# Design review: a minibinder for a Brevibacillus formosus peptidase C-terminal domain protein

A loop tyrosine stood out at one end of the target site, where the binder's N-terminus and its first and third helices converged on it. Beside it lay an acidic patch, and beyond that a strand surface rich in aromatic side chains. The target was the peptidase C-terminal archaeal/bacterial domain-containing protein from Brevibacillus formosus, and the binder was a helical miniprotein of 93 residues. All structures and binding effects described here came from computation, not from measurement.

Target sequence: MFKNMLRNVLCASAVISALTFGSQAAFANDIVQNQEKQSSAGGQIQAIKNQKDSVKPLYDYIWFRCTGLTNAHGWQTTFYNAKLTVNFTRTVTLQVNQTGNSPDVEYIIFKENGSTGGPTYLQARGSGPFLRQFVLEPGTYFVQYINYSKEPVDIYGTLS

Starting binder: DTDYDEIMSKAVSVFKESDDPKAKKLIKKVKSLFKSLESDNDKRRLISLVALAANLADELTVENIVKTMKEYIDSVGLSEESKKKLLKILNEA

This is the structural model for those sequences.
């Protein structure tokens, strides 16, 4: 019965963004390196500041974690806490590690305000690491997942 | 042995609180389609789509449910036969 399944599930998710200053940051750093005999920290600082203010992340990374997830807890979503921004069509990796007694988890990637254009899920039966890659177009993405087993599962996953 | 009927009943339960009688009628048709599915994978995919609609809709109106399900139907991986049946239900709503 589902009485105990509504207890002691703990899930969290968050986004971690990496800022890359691209060729502009590398260009400014190369100039300073080539003129190492002349300190130009002011120019380097201004270039980094200007690039940082106008540059969007080239990639970010979301993680999600659950402890004690069963089918009674229903589906979990990262929609409200962690969304992945894809700025260019690229390969995105869904990687999960799940531990439990016969877990049966499905993870689905959804595009906010759009379609992925085809199936973007990972079916993960049993404990262990699972990984699937998808080519995603520019957009914002989140993950929905559910354990179809009554047995609890501990999950750690990333989308990057 | 997963009890998909029980899981689907939980997924649709929030729609009982909808003030939109057309939304309630739509969800009954979706549940009827669910019971006719032979594939466990199709059952899982339809559950996921119903759950997403329940979570993302600001209001549980027929318009919002149809919009969400149509937007995400290709991502969940329903068989083409089941997708066609669901789209017919959504288009007639």
């Amino acid at each position: 019965m589902f009485k105990n399944m509504l207890r002691n599930v703990l899930c969290a998710s968050a986004v971690i963004s990496a800022l890359t200053f691209g060729s502009q940051a590398a260009f400014a750093n190369d100039i300073v390196q080539n003129q190492e005999k002349q300190s130009s920290a002011g120019g380097q600082i201004q270039a980094i500041k200007n690039q940082k203010d106008s540059v969007k992340p080239l990639y970010d990374y979301i993680w999600f974690r659950c402890t004690g997830l069963t089918n009674a807890h229903g589906w979990q979503t990262t929609f409200y806490n962690a969304k992945l921004t894809v700025n260019f069509t690229r390969t995105v990796t869904l990687q999960v590690n799940q531990t439990g007694n016969s877990p049966d988890v499905e993870y689905i990637i959804f595009k906010e305000n759009g379609s992925t254009g085809g199936p973007t899920y990972l079916q993960a039966r049993g404990s262990g690491p699972f990984l699937r890659q998808f080519v995603l177009e520019p957009g914002t993405y989140f993950v929905q997942y559910i354990n179809y087993s009554k047995e609890p599962v501990d999950i750690y996953g990333t989308l990057s | 042995d997963t009890d998909y009927d029980e899981i689907m009943s939980k997924a649709v339960s929030v729609f009982k609180e909808s003030d939109d009688p057309k939304a309630k009628k739509l969800i009954k048709k979706v549940k009827s389609l669910f019971k006719s599915l032979e594939s466990d994978n199709d059952k899982r995919r339809l559950i996921s789509l119903v759950a997403l609609a329940a979570n993302l809709a600001d209001e549980l109106t027929v318009e919002n449910i149809v919009k969400t399900m149509k937007e995400y139907i290709d991502s969940v991986g329903l068989s083409e036969e089941s997708k066609k049946k669901l789209l017919k239900i959504l288009n007639e709503a």

In the starting model, binder helix 3 ran from that tyrosine, Tyr148, and the target's Asp104 and Glu106 across to its Trp75, Tyr80, Phe110 and Phe142. Helix 4 lay against target Phe110 and the loop following it. Each mutant was made from, and compared with, the best design up to that point, called the reference.

## The two ends of helix 3

The first mutant swapped binder Leu56 to Pro at the end of helix 3, where the leucine had rested against target Phe79. Predicted binding was essentially unchanged, and the starting design remained the reference. Proline made no lasting contact, while binder Asn55 now bonded to target Tyr80 through its side chain instead of its backbone. The Phe79 contact apparently contributed little.

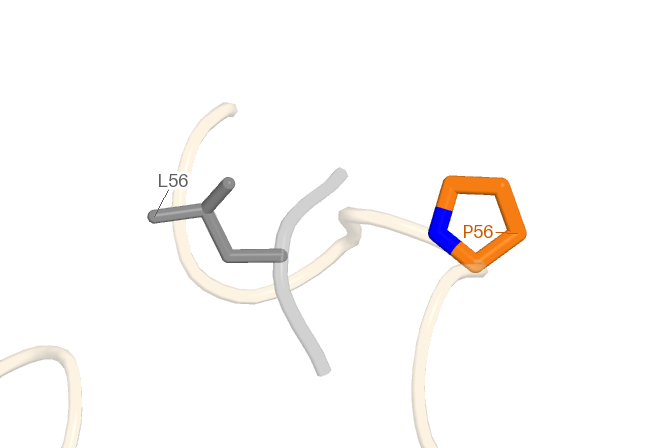
Binder Leu56 to Pro, with the old binder laid onto the new pose, the old side chain gray and the new one orange; target residues, blue in close-ups, were too distant to draw here. The close-ups each come from a single predicted structure, whose polar contacts are dashed; the description keeps to bonds found in a majority of the models.

Binder Glu6 to Leu and Arg44 to Met were tried together. Glu6 had no regular partner, whereas Arg44 formed a salt bridge with target Asp104, sat near the like-charged Arg125, and met Tyr148 through both packing and a backbone hydrogen bond. This mutant was a far poorer predicted binder and was dropped. It could not be placed reliably on the target, so its contacts were unknown. Losing the positive charge beside Asp104 was a plausible cause, although the two swaps were not separated.

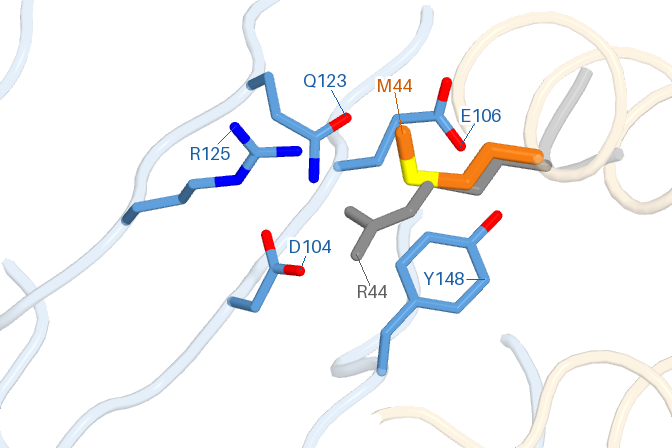
Binder Arg44 to Met, with target Asp104, Glu106, Gln123, Arg125 and Tyr148.

Swapping binder Asp58 to Ser altered a loop residue just past helix 3 that had no persistent contact with the target. The mutant performed on a par with the reference in silico and was not kept. Serine found no partner either, and the backbone hydrogen bond from binder Arg44 to target Tyr148 disappeared at no evident cost.

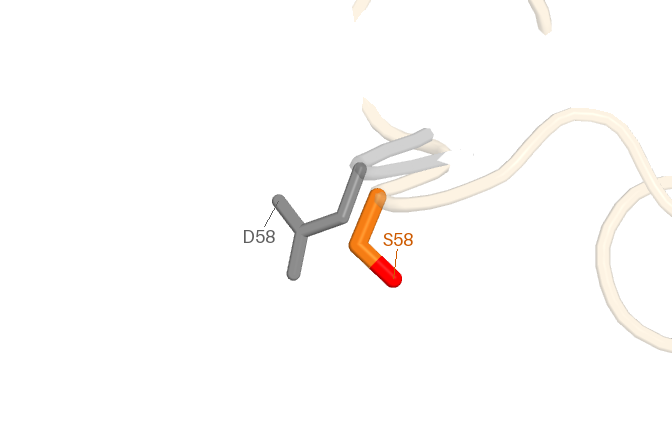
Binder Asp58 to Ser, with no target residue near enough to be drawn.

## The N-terminus beside target Tyr148

Binder Thr2, which leaned on target Tyr148, was swapped to Tyr. Predicted binding stayed about the same, so the reference stood. The new ring lay against target Asp104, Tyr148 and Ser149 and hydrogen-bonded to Asp104, but the added contact brought no clear benefit.

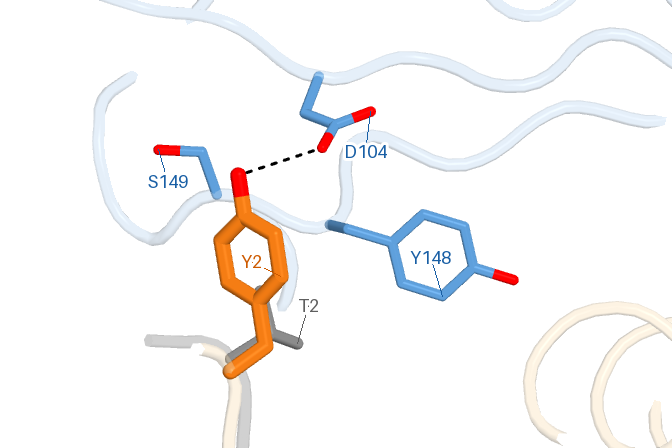
Binder Thr2 to Tyr, with target Asp104, Tyr148 and Ser149.

Binder Thr2 to Trp put a still larger ring in place of the same threonine beside target Tyr148. Again predicted binding was unchanged, and threonine stayed. Tryptophan reached the same target residues as tyrosine had, including the hydrogen bond to Asp104. Contacts made by a chain end may have gained little because a mobile segment must become ordered to form them.

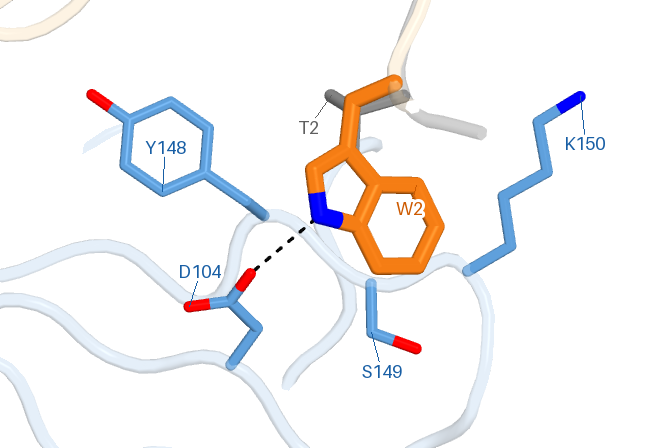
Binder Thr2 to Trp, with target Asp104, Tyr148, Ser149 and Lys150.

## Helix 3 along the strand surface

The next swap was binder Asn55 to Glu, at a position that had engaged target Tyr80 through a backbone hydrogen bond. Predicted binding improved, and this mutant became the reference. Glutamate kept the backbone bond, added a side-chain hydrogen bond to Tyr80 and packed against it. Its extra methylene probably supplied useful reach, and a carboxylate is a good acceptor for a tyrosine hydroxyl.

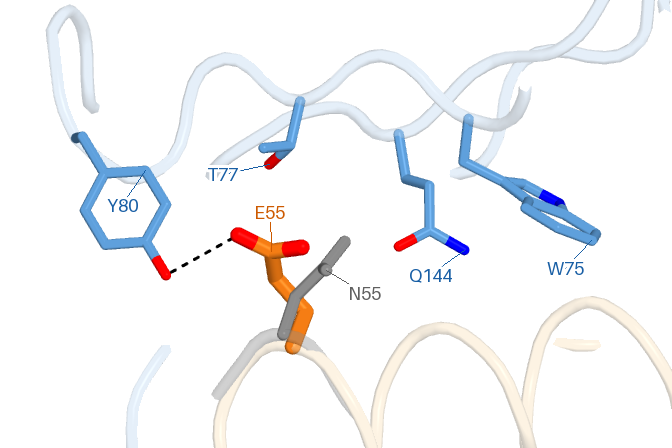
Binder Asn55 to Glu, with target Trp75, Thr77, Tyr80 and Gln144.

On that background, binder Arg45 to His was combined with Ala57 to Val. Arg45 had formed a salt bridge with target Glu106 and had both packed against and hydrogen-bonded to Tyr121, while Ala57 had no consistent contact. The pair outperformed the reference in silico, and both swaps were carried forward with Glu55. His45 hydrogen-bonded to Glu106 and nestled against it and Tyr121. The backbone of binder Val57 bonded to target Lys3, and that of binder Leu52 to target Gln144. The more compact histidine may have let helix 3 settle better, or valine may have steadied the loop after it, but neither could be credited alone.

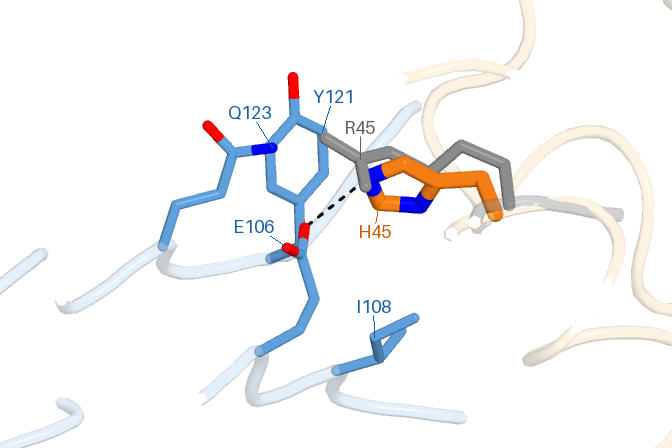
Binder Arg45 to His, with target Glu106, Ile108, Tyr121 and Gln123.

Binder Leu56, still in contact with target Phe79, was then swapped to Met. The result was neither a better nor a poorer predicted binder, and leucine was retained. Methionine lay against Phe79 as well. Together with the proline mutant, this suggested a tolerant position at the rim of the site.

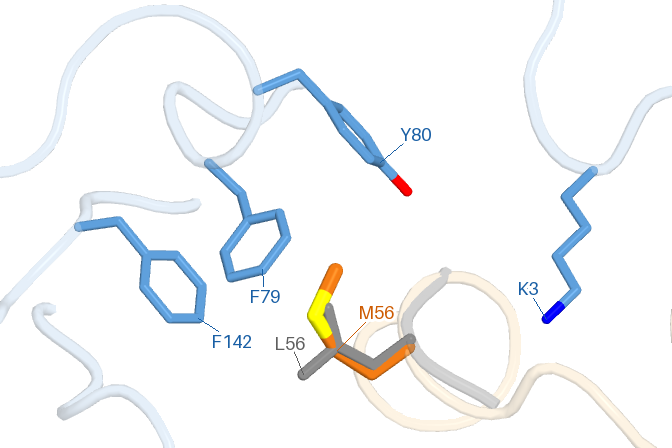
Binder Leu56 to Met, with target Lys3, Phe79, Tyr80 and Phe142.

## The flanks of the interface

One mutant paired binder Asp3 to Asn with Tyr4 to Arg. Asp3 had only grazed target Asn71, and Tyr4 had rested on target Tyr148. Predicted binding hardly moved, and neither swap was adopted. Asn3 hydrogen-bonded to Asn71 and the Tyr148 backbone and touched target Lys150, while Arg4 stayed on Tyr148 and formed a salt bridge with target Asp104. Binder Glu6, Ile7 and Ile47 also picked up contacts. These gains did not explain the flat result, though it echoed the swaps at position 2.

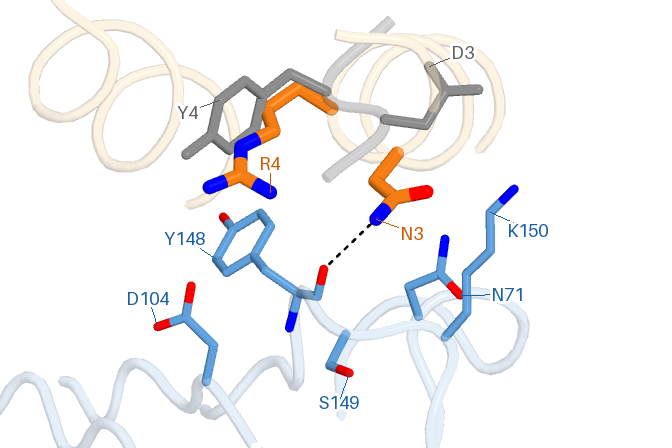
Binder Asp3 to Asn and Tyr4 to Arg, with target Asn71, Asp104, Tyr148, Ser149 and Lys150.

Binder Asn41 to His came with Tyr72 to Arg. Asn41 had hydrogen-bonded to target Gln123; Tyr72, on helix 4, had lain against target Phe110 and Lys111 and bonded to the backbone of Lys111 and Asn113. In silico the mutant roughly matched the reference, which was kept. His41 packed against target Tyr121. Arg72 held on to Phe110 and bonded to the target backbone at Lys111, Glu112 and Gly114, while binder Glu71 lost some contact with that loop. Arginine seemed able to imitate tyrosine here, offering a packing surface that ended in hydrogen-bond donors.

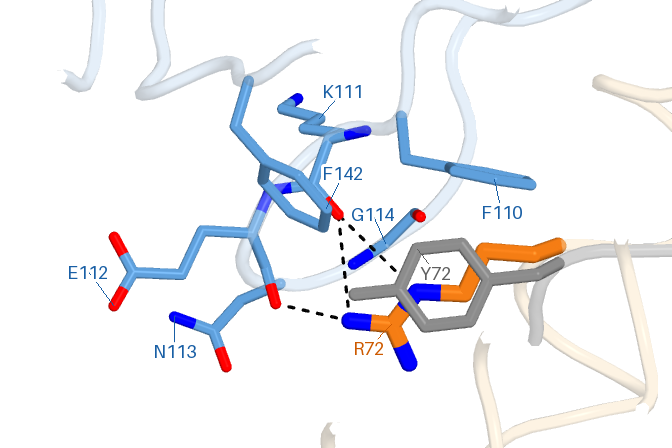
Binder Tyr72 to Arg, with target Phe110 through Gly114 and Phe142.

## The acidic patch

Binder Ile7 to Trp was made alongside Arg44 to Glu. Ile7 had touched target Asn71 and Tyr148, and Arg44 by this stage formed salt bridges with both target Asp104 and Glu106 while holding Tyr148. Predicted binding was sharply reduced, and the mutant was discarded. Trp7 kept the isoleucine's partners and added target Ile146, but Glu44 lost the salt bridges and the Tyr148 contacts and placed a negative charge near Glu106. Charge reversal was the likelier cause, consistent with the earlier mutant lacking Arg44, although the bulk of tryptophan could also have contributed.

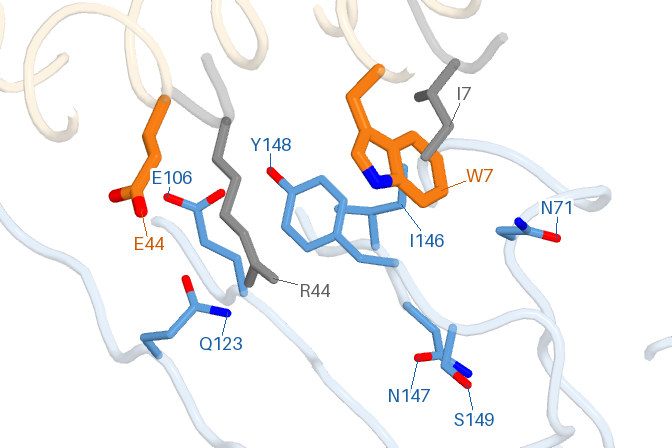
Binder Arg44 to Glu and Ile7 to Trp, with target residues including Asn71, Glu106, Ile146 and Tyr148.

## Around target Phe110 and Phe142

Binder Leu52 to Lys changed a residue that sat against target Phe110 and Phe142 and made a backbone hydrogen bond to Gln144. This mutant underperformed in silico by a wide margin and was not kept. Lysine still touched both rings, but the Gln144 bond was gone. So were the salt bridge from binder Arg44 to target Glu106, and the packing of binder Ala54 and hydrogen bond of Glu55 with target Trp75. A charge on this nonpolar patch probably carried a desolvation penalty and disturbed the seating of the whole helix.

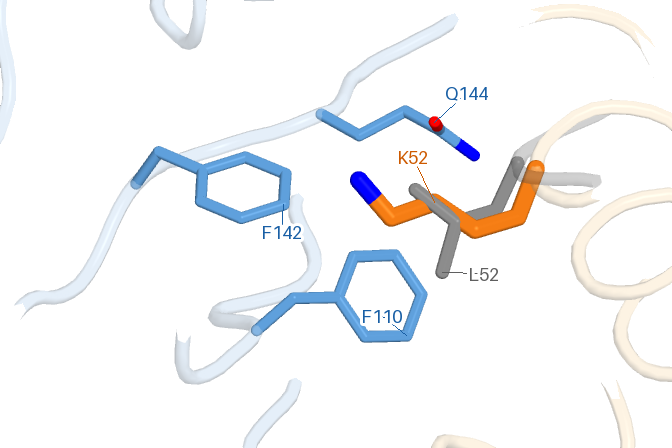
Binder Leu52 to Lys, with target Phe110, Phe142 and Gln144.

Another mutant joined binder Val57 to Ser with Tyr72 to Ile. The Val57 backbone had bonded to target Lys3, and Tyr72 had both packed against target Phe110 and Lys111 and bonded to the nearby backbone. The result was a poorer predicted binder, so the reference stayed. Ser57 had no stable contact, and Ile72 retained only Phe110. Binder Ser48 and Leu52 also lost their backbone bonds to target Gln144, and Arg44 its bridge to target Glu106. Unlike tyrosine or arginine, isoleucine has no side-chain donor for the target backbone, which may have mattered, but so may the lost link to Lys3.

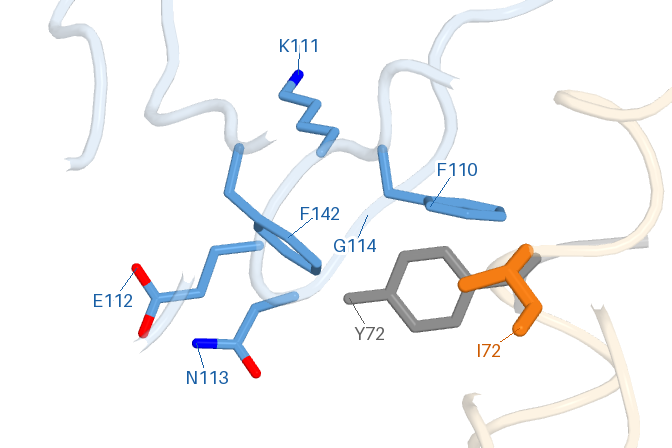
Binder Tyr72 to Ile, with target Phe110 through Gly114 and Phe142.

Binder Leu52 to Lys was then combined with Glu55 to Tyr. Leu52 had covered the two target phenylalanines, while Glu55 had hydrogen-bonded to target Trp75 and Tyr80 and packed against Thr77 and Tyr80. Predicted binding was greatly reduced, and both swaps were dropped. Lys52 again touched the rings without the bond to target Gln144. Tyr55 left Tyr80 to lie on Trp75 and bond to its backbone. Since the lysine alone had caused a large predicted loss, the effect of tyrosine could not be judged.

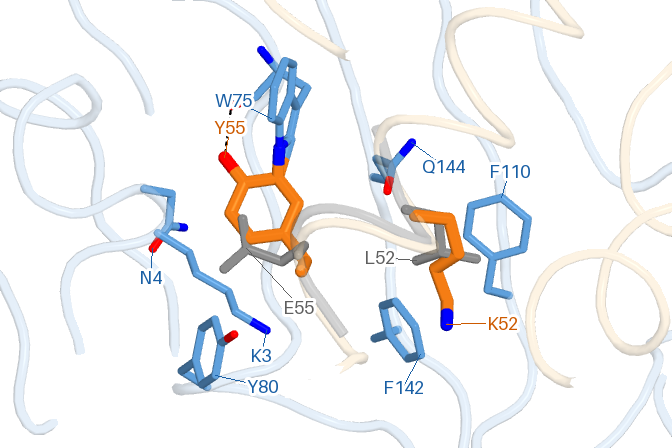
Binder Glu55 to Tyr and Leu52 to Lys, with target residues including Trp75, Tyr80, Phe110, Phe142 and Gln144.

## The polar rim

Binder Asn41 to Gln lengthened the amide that had hydrogen-bonded to target Gln123. Predicted binding was about level, and asparagine remained. Glutamine bonded to target Tyr121 instead, and binder Val76 gained a contact with target Ile108. As with histidine earlier, the particular partner of position 41 seemed to matter little.

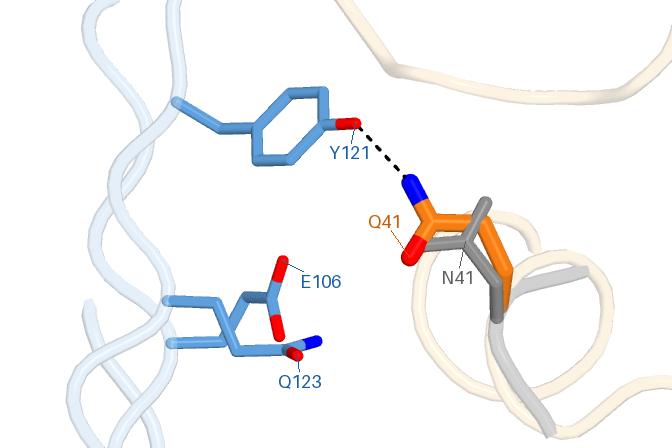
Binder Asn41 to Gln, with target Glu106, Tyr121 and Gln123.

Binder Glu71 to Phe replaced a helix 4 residue that had lain against target Asn113 and Gly114 and bonded to the Gly114 backbone. The swap made no appreciable difference to predicted binding and was not retained. Phenylalanine touched only Asn113, and binder Val76 again reached target Ile108. The Gly114 hydrogen bond therefore appeared dispensable.

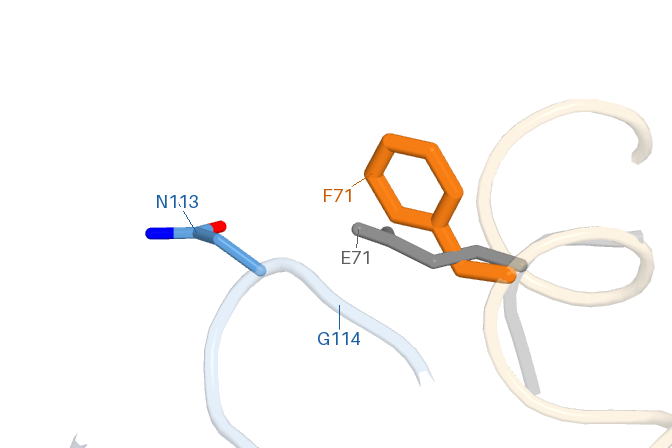
Binder Glu71 to Phe, with target Asn113 and Gly114.

## The whole interface

The best design overall carried Asn55 to Glu, Arg45 to His and Ala57 to Val. It was a far better predicted binder than the starting design, and its interface was modelled with confidence.

Final binder: DTDYDEIMSKAVSVFKESDDPKAKKLIKKVKSLFKSLESDNDKRHLISLVALAAELVDELTVENIVKTMKEYIDSVGLSEESKKKLLKILNEA

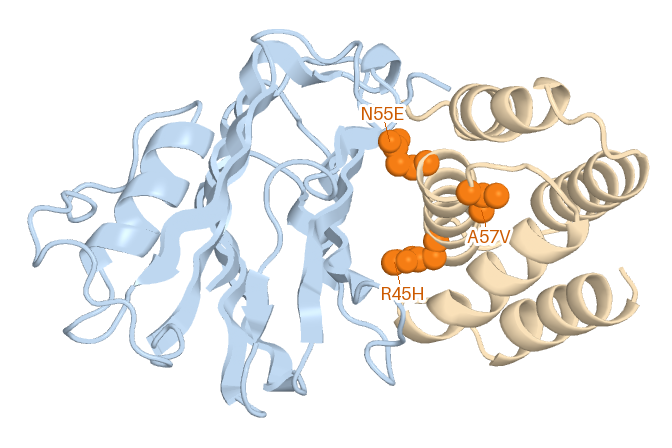
The whole final complex, with the target pale blue, the binder pale orange and the side chains that differ from the start as orange spheres.

The predictions favored a binder anchored by helix 3. The clearest evidence, from single swaps, supported a nonpolar leucine at binder position 52 against target Phe110 and Phe142, and a glutamate at 55 to accept hydrogen bonds from target Tyr80 and Trp75. Paired swaps pointed less directly to arginine at 44 for target Asp104, Glu106 and Tyr148, and to histidine at 45 together with valine at 57. At binder position 72, they suggested a side chain such as tyrosine or arginine that could both cover target Phe110 and donate hydrogen bonds to the neighboring backbone.

Extra contacts from binder positions 2 to 4 brought no predicted gain, and positions 41, 56, 58 and 71 tolerated the swaps tried. The predictions argued against putting a charged residue such as lysine at 52 and, with less certainty, against removing or reversing the positive charge at 44 or giving up the hydrogen bonds at 57 and 72 together.